Biochemist: The target is the DUF7680 domain-containing protein from Bacteria, possibly one domain of it: MATIKTQAAGVTLPTIEPSYEVRARRLPANELQVEIWQLPSPASPHIHLPQRVAGLAGRNLEINQVRILKKLKDAGIRLEVMPIDGMRAPIREDAALRLALLFRVLAPMRSRTAMVGVVDGIEAMARQEAAYWLGMAVHRKNPRRVLTALRILLTAPAR
The binder is an 87-residue, three-helix minibinder, and the starting design is: MTEDQEEILVVVIELVNMMEQKIEEVRAGDDREVNIDIASRTLIVALRLKELTEEEFLDEIGTDEIVRQTLDRIDEIILQTRELLAQ

Co-folded model of the target and the binder:
Amino acid sequence: MATIKTQAAGVTLPTIEPSYEVRARRLPANELQVEIWQLPSPASPHIHLPQRVAGLAGRNLEINQVRILKKLKDAGIRLEVMPIDGMRAPIREDAALRLALLFRVLAPMRSRTAMVGVVDGIEAMARQEAAYWLGMAVHRKNPRRVLTALRILLTAPAR
Amino acid sequence: MTEDQEEILVVVIELVNMMEQKIEEVRAGDDREVNIDIASRTLIVALRLKELTEEEFLDEIGTDEIVRQTLDRIDEIILQTRELLAQ
Repeated sequence: MATIKTQAAGVTLPTIEPSYEVRARRLPANELQVEIWQLPSPASPHIHLPQRVAGLAGRNLEINQVRILKKLKDAGIRLEVMPIDGMRAPIREDAALRLALLFRVLAPMRSRTAMVGVVDGIEAMARQEAAYWLGMAVHRKNPRRVLTALRILLTAPAR
Repeated sequence: MTEDQEEILVVVIELVNMMEQKIEEVRAGDDREVNIDIASRTLIVALRLKELTEEEFLDEIGTDEIVRQTLDRIDEIILQTRELLAQ
């Protein structure tokens, strides 16, 4: 999906944003798999072929499934209407990156308590710390702004 | 390596130092909810910092000893925080 930037004064040409899509399907044991893919885009010249950024499936998805499906739905992805072949749907960069990070955290975990606790912590941080949202959503490509957001996330008071 | 990259690397290393301190705080801590909160934040930051560092220093990964050592430290942090969260 291409994002057209039409708001800047004096700018007459559309601008292409980095392109992401969700790919979802049912695996043989009716196991849900959700992946975040980055697609080639003029805004990402180093990406020459579609690349899988992250994924989550099976038990590790099912433990937090209600909350993950809600996050997908809030981003416009409705898995309840998924065709038998699976689905591919465009997703905004900010939502893609947040889901990809969450999936990368959860995918290798084994402890149910820890997996629930991570999602609880992320949601608590989102409610309490605007800086996390600013760092992850608005300044994704500026390394200094990302580093500032990461420092704030790391040092924010514990609950 | 450019001066801009050197400035970025200094901040990356500062974050790595801080994450290592957070791991020691979790090991010494006795409050499970606080420990899970600190360790999960550390893991999230480490995973994103690894991605950023790899992107910013792509050409230096194979040749610059400091960049390579920094990435190894981030990988160790990821391993240790996952172990702490698995308890």
Which part of the target does it cover?

Structural biologist: Mostly a helical surface. Target residues Leu147, Leu150 and Leu154 face binder helix 1, with Arg144 and Arg151 beside them. Leu101, Val105 and Met125 face helix 2, and Met109 lies near helix 3. Binder Glu7 and Glu14 form salt bridges with target Arg144 and Arg151, and binder Glu51 pairs with target Arg104. All of this is computed: no structure or binding effect here was measured in an experiment.

Biochemist: The first design puts proline in place of Glu3 in helix 1 and phenylalanine in place of Leu85 in helix 3. What happens?

Structural biologist: It is predicted to bind about as tightly as the baseline, which stays. Leu85 packs against target Met109, whereas Phe85 reaches Ala114, Gly117 and Val118. Meanwhile binder Ile36 loses Gly117, which may offset the gain. Residue 3 has no steady contact either way.

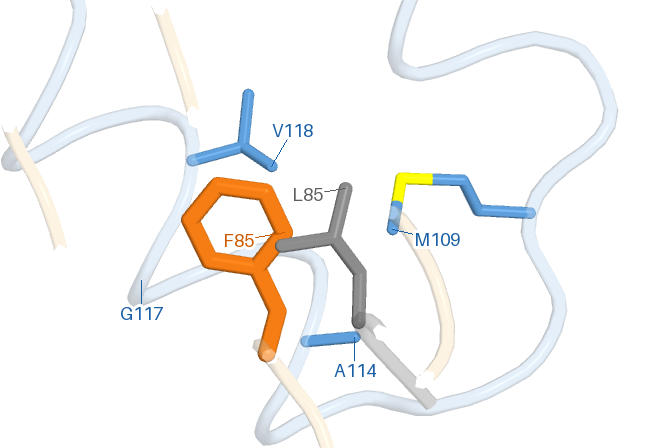
Leucine (gray) to phenylalanine (orange) at binder position 85, with target Met109, Ala114, Gly117 and Val118 in blue. Each close-up shows one of several predicted models, with close polar atoms joined by dashes; the text follows the consensus of the predictions, so the two can differ.

Biochemist: Next come tryptophan in place of Met19, in helix 1, and valine in place of Ile44, in helix 2.

Structural biologist: This design is predicted to bind far more weakly, so the baseline is kept. Met19 sits on target Leu154, and Ile44 on Leu101 and Ile122. With both mutations the model settles on no reliable pose, so new contacts can't be read. Bulky Trp19 may not fit where methionine did, but the pair can't be separated.

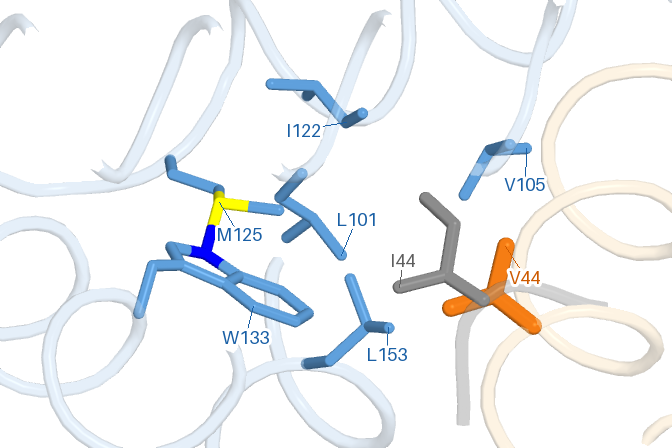
Valine in place of binder Ile44, with target Leu101, Val105, Ile122, Met125, Trp133 and Leu153.

Biochemist: What about tyrosine in place of Met18 in helix 1, with valine in place of Arg41 in helix 2?

Structural biologist: The prediction is again far weaker binding, and the baseline doesn't change. Arg41 packs on target Met125 and Ala156, and its side chain hydrogen-bonds to the backbone of Leu153, Ala156 and Pro157. Valine can't make those hydrogen bonds, a likely part of the loss. Met18, which packs on Leu154, changes too, and the binding pose is again uncertain.

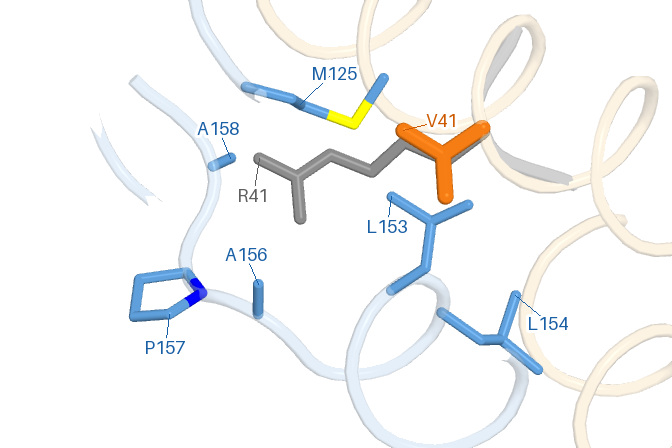
Valine in place of binder Arg41, laid onto the earlier design's pose, with target Met125, Leu153, Leu154, Ala156, Pro157 and Ala158.

Biochemist: Now three mutations: tyrosine in place of Asp4 near the start of helix 1, and, in helix 3, glutamine in place of Arg82 and phenylalanine in place of Leu85.

Structural biologist: This one is predicted to bind more tightly and becomes the baseline. Asp4 gives up a salt bridge with target Arg144, but Tyr4 packs on that same arginine. Gln82 trades a hydrogen bond to the backbone of Arg104 for packing on Met109. Phe85 again covers Ala114, Gly117 and Val118. The larger aromatic surfaces may help, though no single mutation can claim the gain.

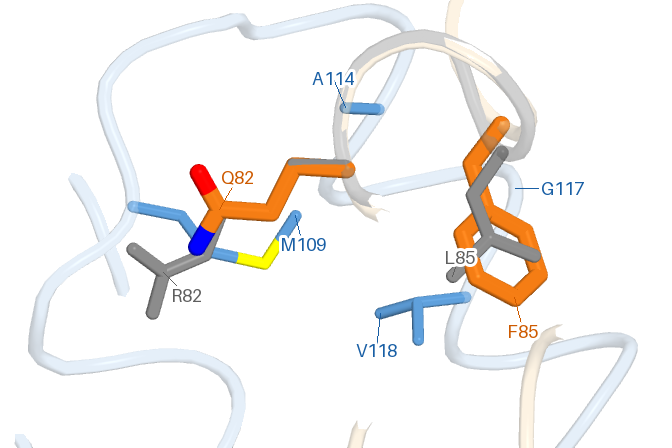
Phenylalanine in place of binder Leu85 and glutamine in place of Arg82, with the old binder laid onto the new pose and target Met109, Ala114, Gly117 and Val118 shown.

Biochemist: On that baseline, glutamine replaces Leu47 in helix 2, and lysine replaces Gln82.

Structural biologist: Binding is predicted to be weaker, so neither mutation is carried forward. Leu47 packs on target Val105 and Gln82 on Met109; both replacements lose steady contact. Polar Gln47 is probably a poor partner for a valine. Arg41 gains a salt bridge with target Glu129, yet the design still falls behind.

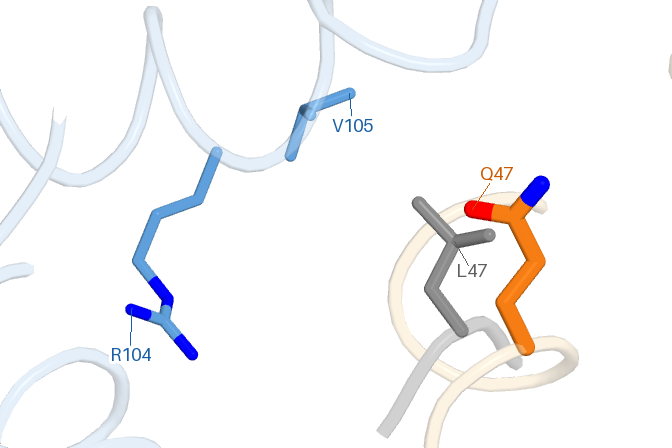
Glutamine in place of binder Leu47, with target Arg104 and Val105.

Biochemist: Then tyrosine goes in twice, in place of Ile8 in helix 1 and of Arg41 in helix 2.

Structural biologist: Far weaker binding is predicted, and the baseline stands. Ile8 packs on target Pro143 and Leu147; Arg41 packs on Met125 and bonds to the backbone of Leu153. The new pose is too uncertain to show what replaces them. Tyrosine lacks arginine's positive charge and may not take over its role, but Tyr8 could be equally to blame.

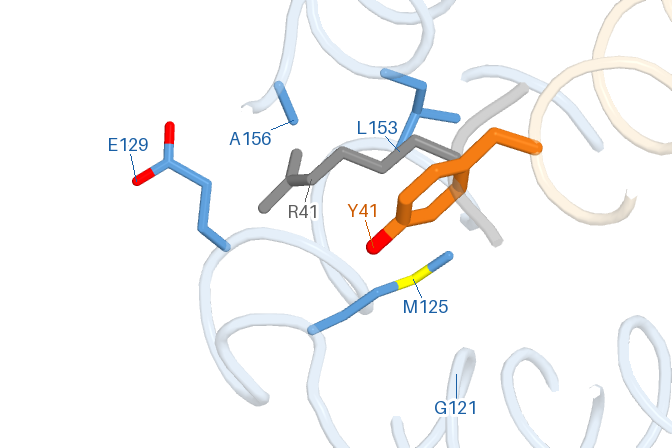
Tyrosine in place of binder Arg41, with target Gly121, Met125, Glu129, Leu153 and Ala156.

Biochemist: Three together: valine in place of Ile8, glutamate in place of Met18, and leucine in place of Asp37 at the start of helix 2.

Structural biologist: No real change is predicted, and the baseline remains. Val8, being smaller, has only a light contact with target Leu147. Glu18 still lies against Leu154. Leu37 gains packing on Ala124, Met125 and Ala158, where Asp37 had little. That added nonpolar contact may balance losses elsewhere, including Arg41's bond to the backbone of Leu153.

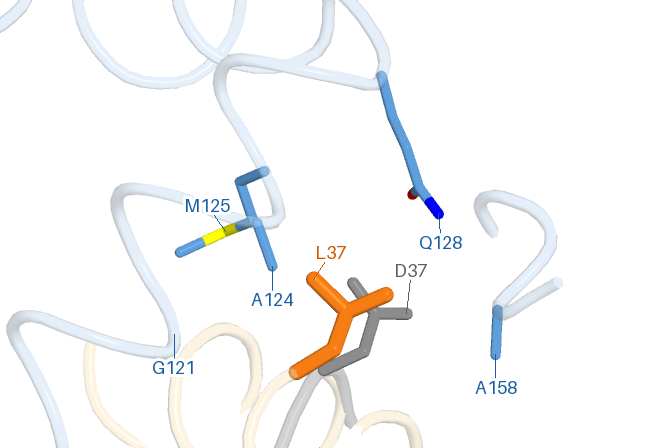
Leucine in place of binder Asp37, with target Gly121, Ala124, Met125, Gln128 and Ala158.

Biochemist: Next, phenylalanine in place of Leu47 and tyrosine in place of Phe85.

Structural biologist: This design is predicted to bind about equally well, so the baseline holds. Phe47 keeps target Val105 and adds Arg104, while Tyr85 keeps Ala114, Gly117 and Val118. Both positions stay largely nonpolar and well filled, which fits the small change. Ile44 loses contact with Leu101 and Leu153.

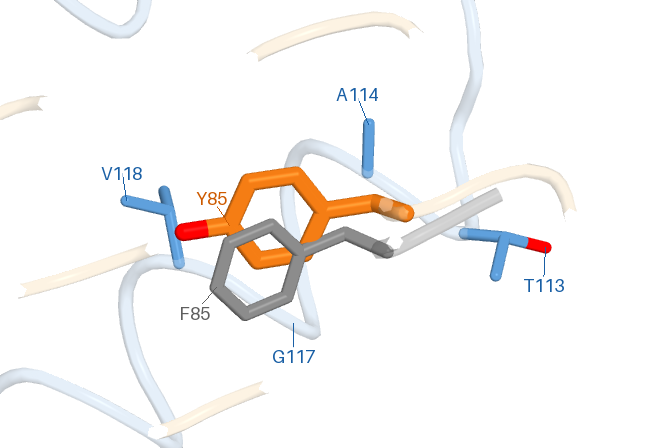
Tyrosine in place of binder Phe85, with target Thr113, Ala114, Gly117 and Val118.

Biochemist: In helix 2, valine replaces Ile44 and glutamate replaces Arg48.

Structural biologist: Here the predicted binding is far tighter, and this is the new baseline. Arg48 packs on target Ala137, Val146 and Leu150 and bonds to the backbone of Ala137 and Arg140. Glu48 keeps only Leu150 but forms a salt bridge with Arg104. An acid probably suits this arginine-rich patch better. Val44 loses Ile122 yet holds Leu101, Met125 and Leu153, so valine is acceptable here; its share of the gain is unknown.

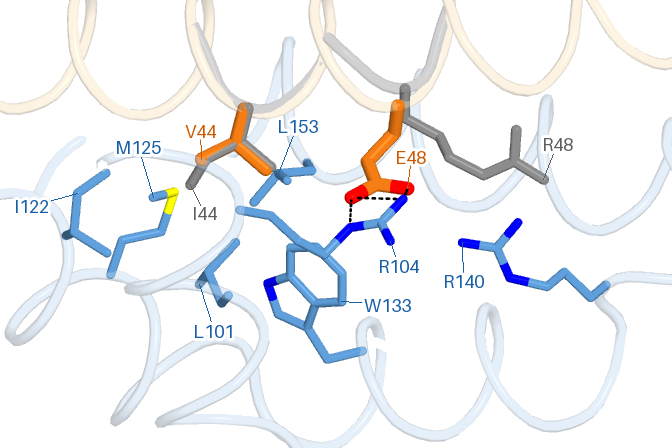
Valine in place of binder Ile44 and glutamate in place of Arg48, with target Leu101, Arg104, Ile122, Met125, Trp133, Arg140 and Leu153.

Biochemist: Now valine in place of Glu7 in helix 1, glutamine in place of Leu49 in helix 2, and leucine in place of Gln87 at the C-terminal end.

Structural biologist: The design is predicted to bind far more weakly and is set aside. Glu7 has a salt bridge with target Arg144, which valine cannot form, and Leu49 packs on Leu150, where glutamine is more polar. Either loss could matter. Gln87 has only a slight contact with Thr113. The new pose is unreliable.

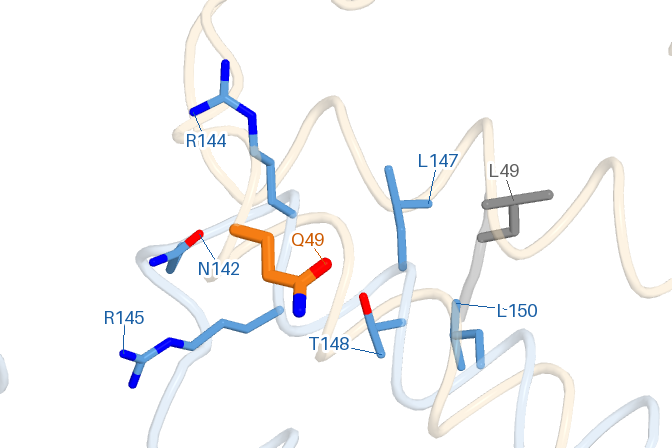
Glutamine in place of binder Leu49, laid onto the earlier design's pose, with target Asn142, Arg144, Arg145, Leu147, Thr148 and Leu150.

Biochemist: Two more in helix 2: alanine in place of Ile36 and leucine in place of Glu51.

Structural biologist: Much weaker binding is predicted, and the baseline is unchanged. Glu51 forms a salt bridge with target Arg104; uncharged Leu51 can't, and only grazes it. Residue 36 has the same faint contact with Gly121 before and after, so losing the charge pair is the likelier reason, though not an isolated one.

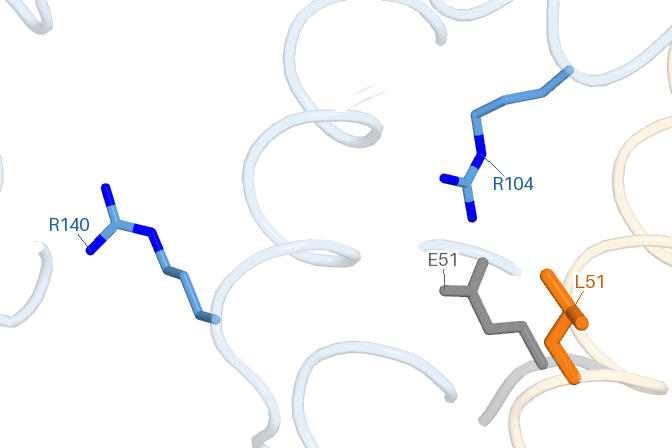
Leucine in place of binder Glu51, with target Arg104 and Arg140.

Biochemist: What if isoleucine replaces Leu15 in helix 1 and leucine replaces Phe85?

Structural biologist: The result is predicted to bind far more weakly, leaving the baseline in place. Leu15 packs on target Arg151, while Ile15 shifts to Leu147. Phe85 touches Ala114, Gly117 and Val118; the smaller Leu85 keeps only Ala114. Less filling there may contribute, but so may the change at 15.

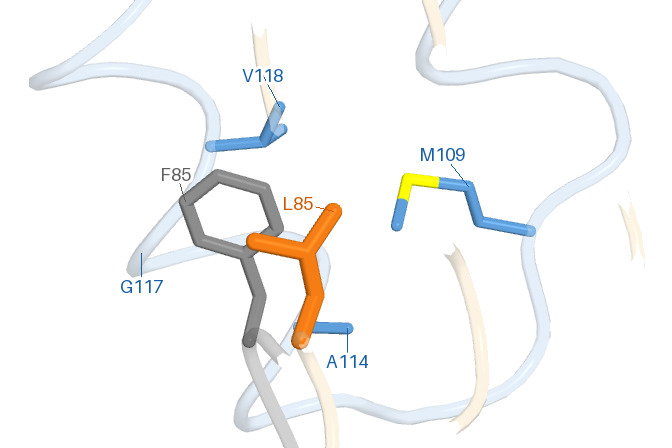
Leucine in place of binder Phe85, with target Met109, Ala114, Gly117 and Val118.

Biochemist: And leucine in place of Phe85 together with alanine in place of Lys22, near the end of helix 1?

Structural biologist: That too is predicted to bind far more weakly, and it is not adopted. This time Leu85 still reaches Ala114, Gly117 and Val118. Ala22 is too short to keep Lys22's packing on target Leu154. That loss may matter, but the contacts don't fully explain so large a drop.

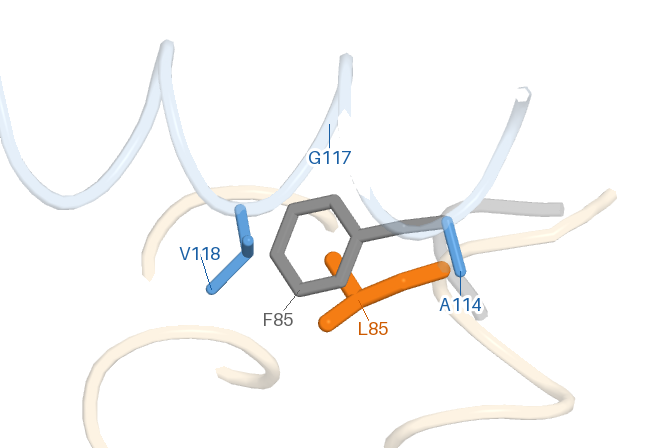
Leucine in place of binder Phe85, with target Ala114, Gly117 and Val118.

Biochemist: Side by side in helix 1, proline replaces Val10 and arginine replaces Val11.

Structural biologist: Tighter binding is predicted, and this design becomes the baseline. Val11 packs on target Leu147. Arg11 keeps that contact and adds a hydrogen bond to Thr148, a plausible source of the gain. Residue 10 has no steady contact in either version, so the contacts don't show what Pro10 contributes.

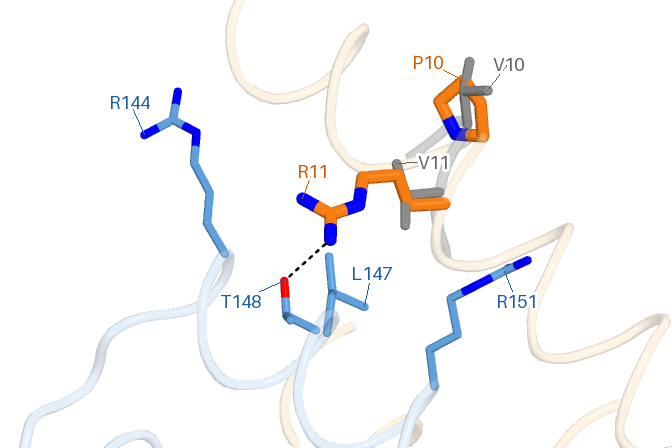
Arginine in place of binder Val11 and proline in place of Val10, with target Arg144, Leu147, Thr148 and Arg151.

Biochemist: On that baseline, glutamate replaces Lys22 and proline replaces Leu47.

Structural biologist: It is predicted to bind far more weakly, so the baseline stays. Pro47 loses Leu47's packing on target Val105, and proline tends to disrupt the middle of a helix. Glu22 has only a faint contact with Leu154, where Lys22 packs firmly. The two effects can't be separated.

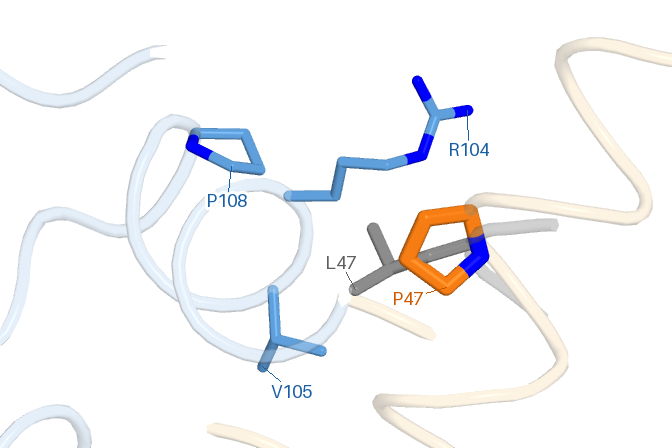
Proline in place of binder Leu47, with target Arg104, Val105 and Pro108.

Biochemist: Which design is best overall?

Structural biologist: The one that brought in Pro10 and Arg11. It also carries Tyr4, Val44, Glu48, Gln82 and Phe85, and is predicted to bind far more tightly than the starting design: MTEYQEEILPRVIELVNMMEQKIEEVRAGDDREVNIDIASRTLVVALELKELTEEEFLDEIGTDEIVRQTLDRIDEIILQTQELFAQ

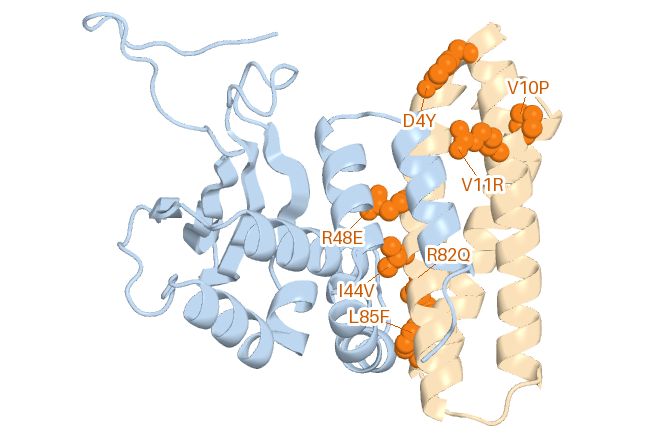
The whole final complex, target in pale blue and binder in pale orange, with the side chains that differ from the start as orange spheres.

Biochemist: So what does this target want from a binder?

Structural biologist: The predictions favor a nonpolar core with charges placed to match the target's arginines.

In helix 1, Leu15, Met18 and Met19 lie along target Leu150, Arg151 and Leu154. Position 8 accepts isoleucine or valine, while tyrosine appears only in a far weaker design. Arg11 suits the spot by Leu147 and Thr148. Glu7 and Glu14 pair with Arg144 and Arg151, though Glu14 was never varied. Lys22 looks worth keeping, since both designs that replace it fall far behind.

In helix 2, acids at 48 and 51 suit Arg104. Arg41 seems important, as valine and tyrosine there both come with far weaker predictions. Position 47 wants leucine or phenylalanine against Val105; glutamine and proline are best avoided. Valine works at 44.

In helix 3, phenylalanine or tyrosine at 85 fills the surface around Ala114, Gly117 and Val118. Leucine matched phenylalanine closely in the starting design but appears in two far weaker ones later. Gln82 is a reasonable choice beside Met109.

Every design changed at least two residues, so these remain preferences to test one at a time.